Fitting a Minibinder to the ZBTB43 BTB Domain

A surface that mixes oily side chains with serine hydroxyls poses a double problem: a binder must cover the nonpolar groups without stranding the polar ones. The BTB domain of human zinc finger and BTB domain-containing protein 43 (ZBTB43) presents such a site. All structures and binding effects here come from computation, not measurement.

Target sequence: CDVSIVVQGHIFRAHKAVLAASSPYFCDQVLLKNSRRIVLPDVMNPRVFENILLSSYTGRLVMPA

Starting binder: PSLQKVLFAILDFALGPKKSAKGFKKAIKFLKKFADKHPKKKKIESIVDGYTDILKKFEDGDYSEKDKKKAFKLLDALMEILQ

The binder meets the target mainly through helices 1 and 4. Each mutant is made from, and compared with, the running best, initially the starting binder.

K19H replaces a helix 2 lysine that forms a salt bridge with target D28. The model suggests that this leaves affinity about where it was, and it is not kept. H19 makes no lasting contact, but binder K18 takes over the salt bridge, which probably compensates.

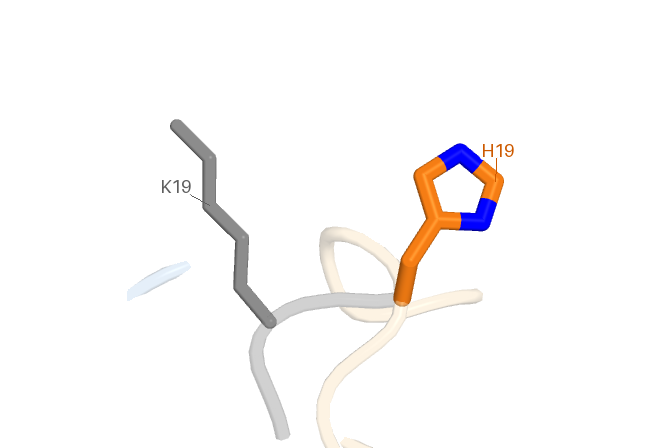
K19H, with the old side chain gray and the new one orange; target residues, blue in other close-ups, are too distant to appear. In every panel, a dashed line is a polar contact in that particular model; the discussion ignores those that don't recur across predictions.

F8W enlarges a helix 1 ring lying against target S22, S23, F26, I52 and S56. The predicted effect on binding is positive, and this mutant becomes the running best. W8 reaches target L53 and hydrogen-bonds to S56, as binder Q4 now also does. The indole seems to suit this mixed pocket by offering both a broad nonpolar face and an NH donor.

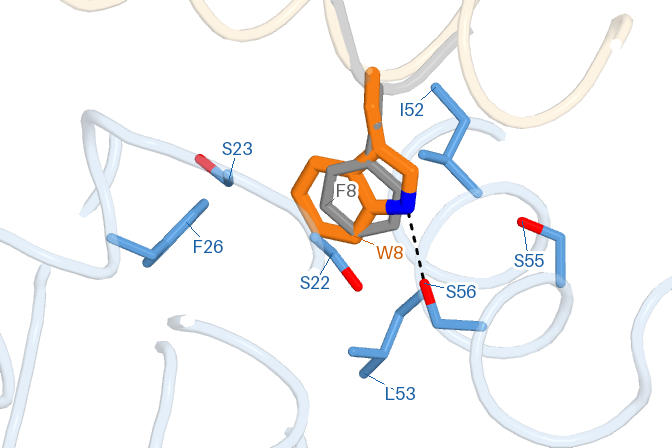
F8W among target S22, S23, F26, I52, L53 and S56.

Q4N, D53K and D76N come together. Binder Q4 contacts target S55 and S56, binder D53 has no stable partner, and binder D76 grazes target N45 and V48. The modelled binder appears to bind less tightly, so all three are dropped. N4 bonds to target S55 instead of S56, and N76 to the backbone of target V43 and N45, but binder W8, L11 and L15 each lose some packing. That loss may outweigh the new bonds, though no single substitution can be blamed.

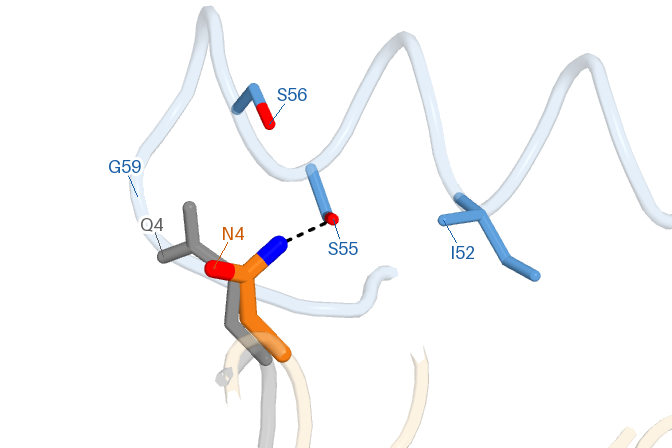
Q4N near target I52, S55, S56 and G59.

L82M changes a helix 4 leucine that only brushes target L61, M63 and P64. Computed affinity stays about the same, and leucine is retained. M82 just skims target M63, so both side chains are probably too peripheral to matter much.

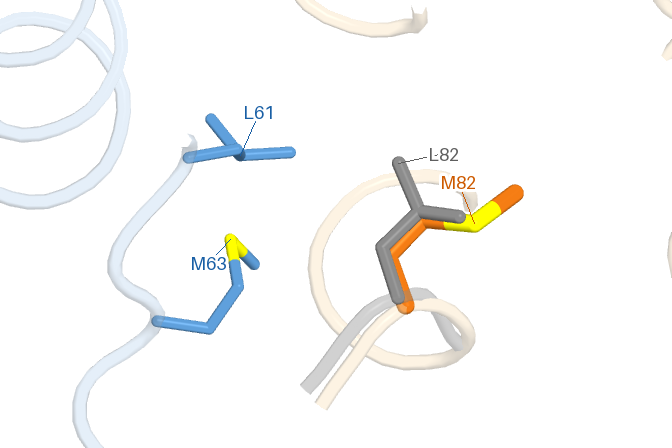
L82M beside target L61 and M63.

Q4S, W8Y and Q83Y alter both hydrogen-bond partners of target S56 and the terminal residue resting on target M63. Their predicted effect is negative, and the running best stands. S4 bonds to target S55, and Y83 adds target P64. Y8 still bonds to target S56 but misses L53, while binder L3, L7 and L11 lose contacts, suggesting that this bond needs good packing around it.

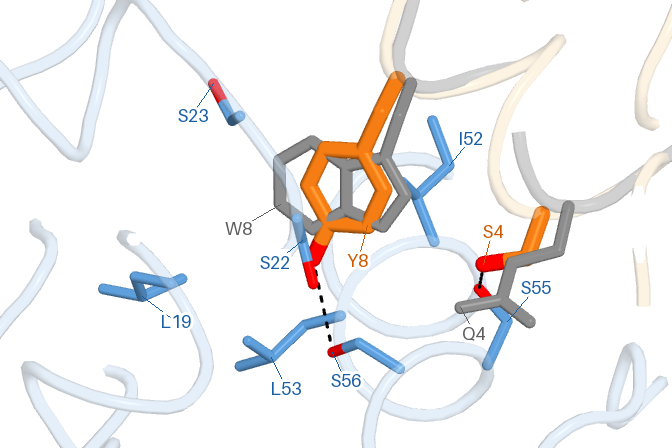
W8Y and Q4S with target S22, S23, I52, L53, S55 and S56.

W8P, D12L and D76M replace the pocket tryptophan, a helix 1 aspartate bonded to target S23, and an aspartate near target N45. The binder is predicted to bind far less tightly, and the mutant is discarded. No reliable pose emerges, so contacts cannot explain the result. Proline plausibly disrupts helix 1, and leucine cannot reproduce the aspartate's hydrogen bond.

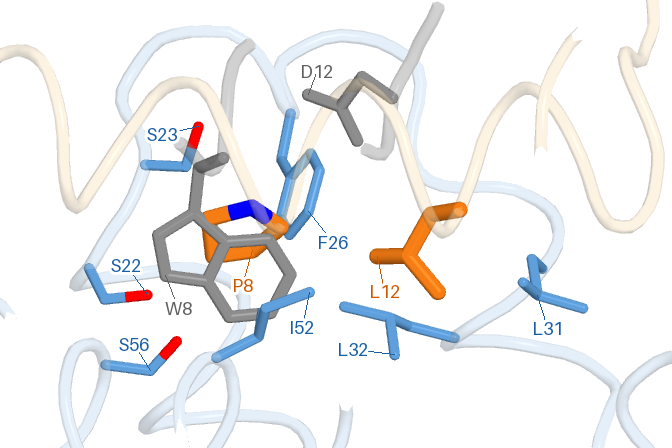
W8P and D12L with target S22, S23, F26, L31, L32, I52 and S56.

Q4E, M79L and Q83L change the glutamine at target S55 and S56, a helix 4 methionine against target V48 and N51, and the terminus on target M63. The model suggests lower affinity, and none is kept. E4 touches target S55 and G59 without bonding to S56, L79 holds only target V48, and L83 moves to target N51. The lost bond may contribute, despite a new salt bridge from binder E80 to target R47.

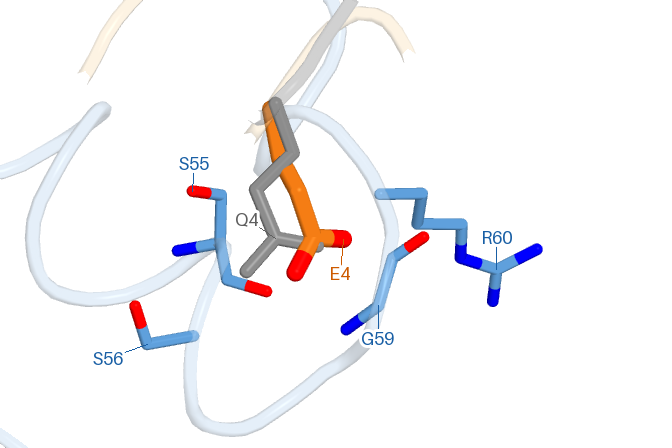
Q4E near target S55, S56, G59 and R60.

G16M, K69V and L82Y change residues in glancing contact with target Y25, V43 and the patch around M63, respectively. Their computed effect is roughly neutral, leaving the running best unchanged. M16 settles against target P24 and Y25, V69 against target V43, and Y82 against target P64. Packing lost by binder L7, L11 and L15 may cancel these gains at the rim.

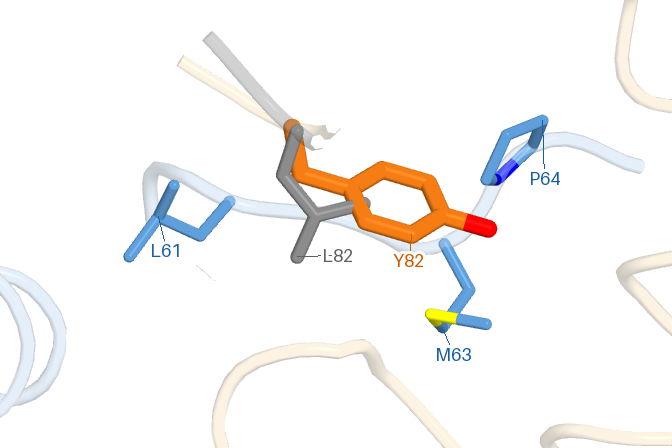
L82Y beside target L61, M63 and P64.

Q4N, G16A and Y51L alter the glutamine bonded to target S56, the loop glycine near target Y25, and a helix 3 tyrosine without steady target contact. In the model the binder appears to bind more tightly, and all three are carried forward. N4 bonds to both target S55 and S56, A16 rests on target Y25, and binder W8 gains target F49. These contacts may explain the gain, but Q4N also occurred in a losing mutant, so its value may depend on its companions.

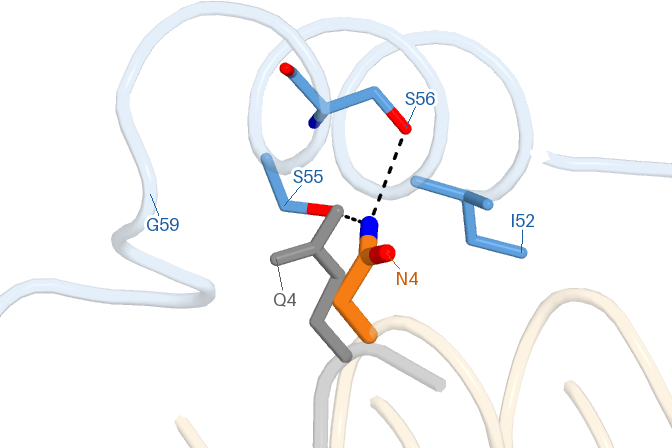
Q4N with target I52, S55, S56 and G59.

K5G, K26I and K66S remove three lysines, of which only K5 engages the target, at the backbone of A21. The predicted effect is slightly positive, making this the running best. None of the new residues holds a target contact, so the interface does not explain the small gain.

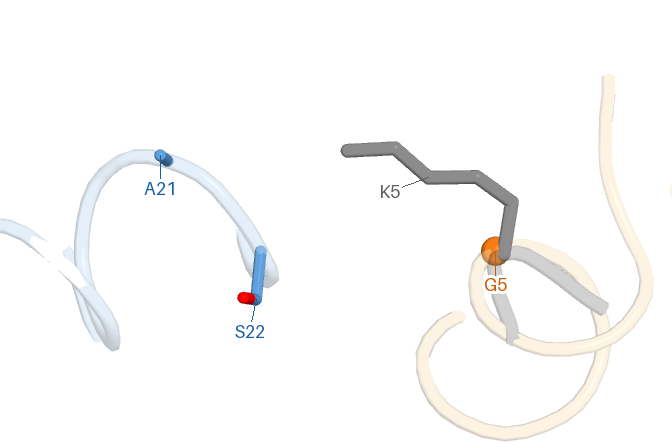
K5G near target A21 and S22.

N4K, G5K and L51Y replace the asparagine bridging target S55 and S56 and revert two positions that lack target partners. The model suggests that affinity falls, and the mutant is set aside. K4 lies against target S55 with neither hydrogen bond, while binder K5 and Y51 make no lasting contact. Losing those bonds is a likely cost, although the reversions may also matter.

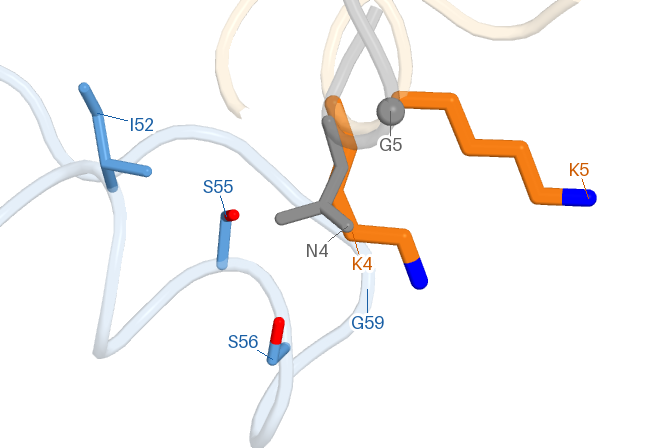
N4K and G5K with target I52, S55, S56 and G59.

W8V, L15T and Q83V change the pocket tryptophan, a helix 1 leucine against target Y25, F26, L40 and P41, and the loosely engaged terminus. The binder is expected to bind less tightly, and the running best stays. V8 reaches only target S23, and T15 loses target F26 and L40. The contacts of V83 with target L61 and M63 apparently cannot repay an underfilled center.

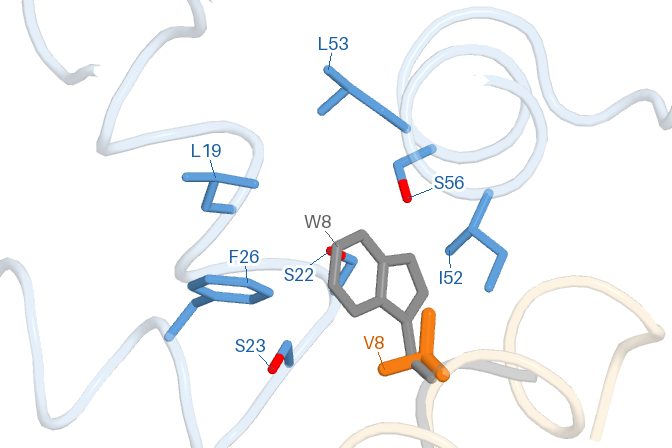
W8V among target S22, S23, F26, I52, L53 and S56.

D12W replaces the aspartate that hydrogen-bonds to target S23 and the backbone of Y25. The predicted effect is strongly negative, so aspartate remains. W12 lies against target F26, L31, L32 and I38, while binder W8 loses target S22, S23 and F26. This lone substitution seems both to remove a polar anchor and to unseat the neighboring ring.

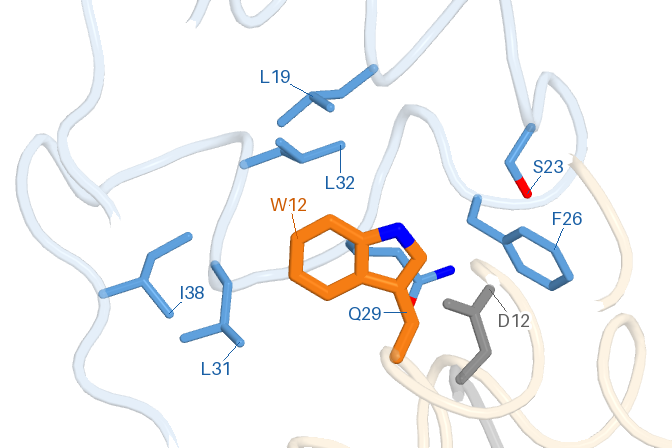
D12W among target S23, F26, L31, L32 and I38.

N4H, W8G and M79R replace the asparagine bonded to target S55 and S56, the pocket tryptophan, and the methionine covering target V48, N51, I52 and L61. The model suggests far lower affinity, and none is adopted. The binder shifts, H4 makes neither serine bond, and G8 scarcely reaches target I52. R79 bonds to target N51 but approaches the like charge of target R47. An emptied pocket and repulsion could both contribute.

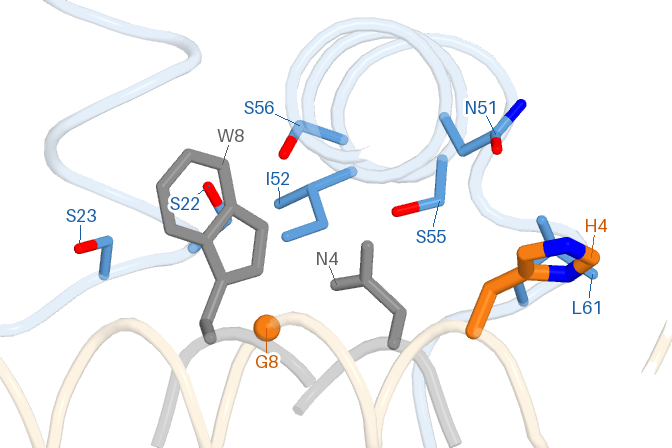
W8G and N4H with target S22, S23, I52, S55, S56 and L61.

The best design overall carries Q4N, K5G, F8W, G16A, K26I, Y51L and K66S. It is predicted to bind far better than the start, with a confidently modelled interface.

Final binder: PSLNGVLWAILDFALAPKKSAKGFKIAIKFLKKFADKHPKKKKIESIVDGLTDILKKFEDGDYSESDKKKAFKLLDALMEILQ

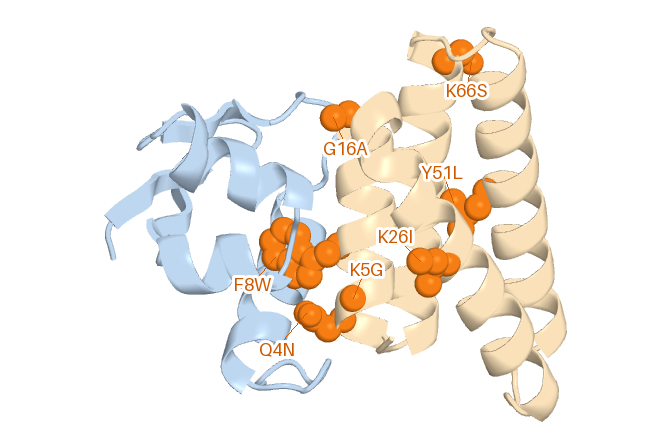
The final complex, with the target pale blue, the binder pale orange and side chains that differ from the start as orange spheres.

The predictions favor a large aromatic donor, tryptophan, at binder position 8, flanked by short polar side chains: asparagine at 4 for target S55 and S56, and aspartate at 12 for target S23 and Y25. Single substitutions support the choices at 8 and 12, whereas the case for N4 rests on combined changes. Nonpolar binder residues L7, L11, L15, F72, L75 and M79 complete the interface, with A16 against target Y25, while binder positions 19 and 82 tolerate the changes tried. The predictions argue against bulk at 12 and, less directly, against smaller residues or proline at 8, a small polar residue at 15, charge at 4 or 79, and rim contacts gained at the expense of central packing.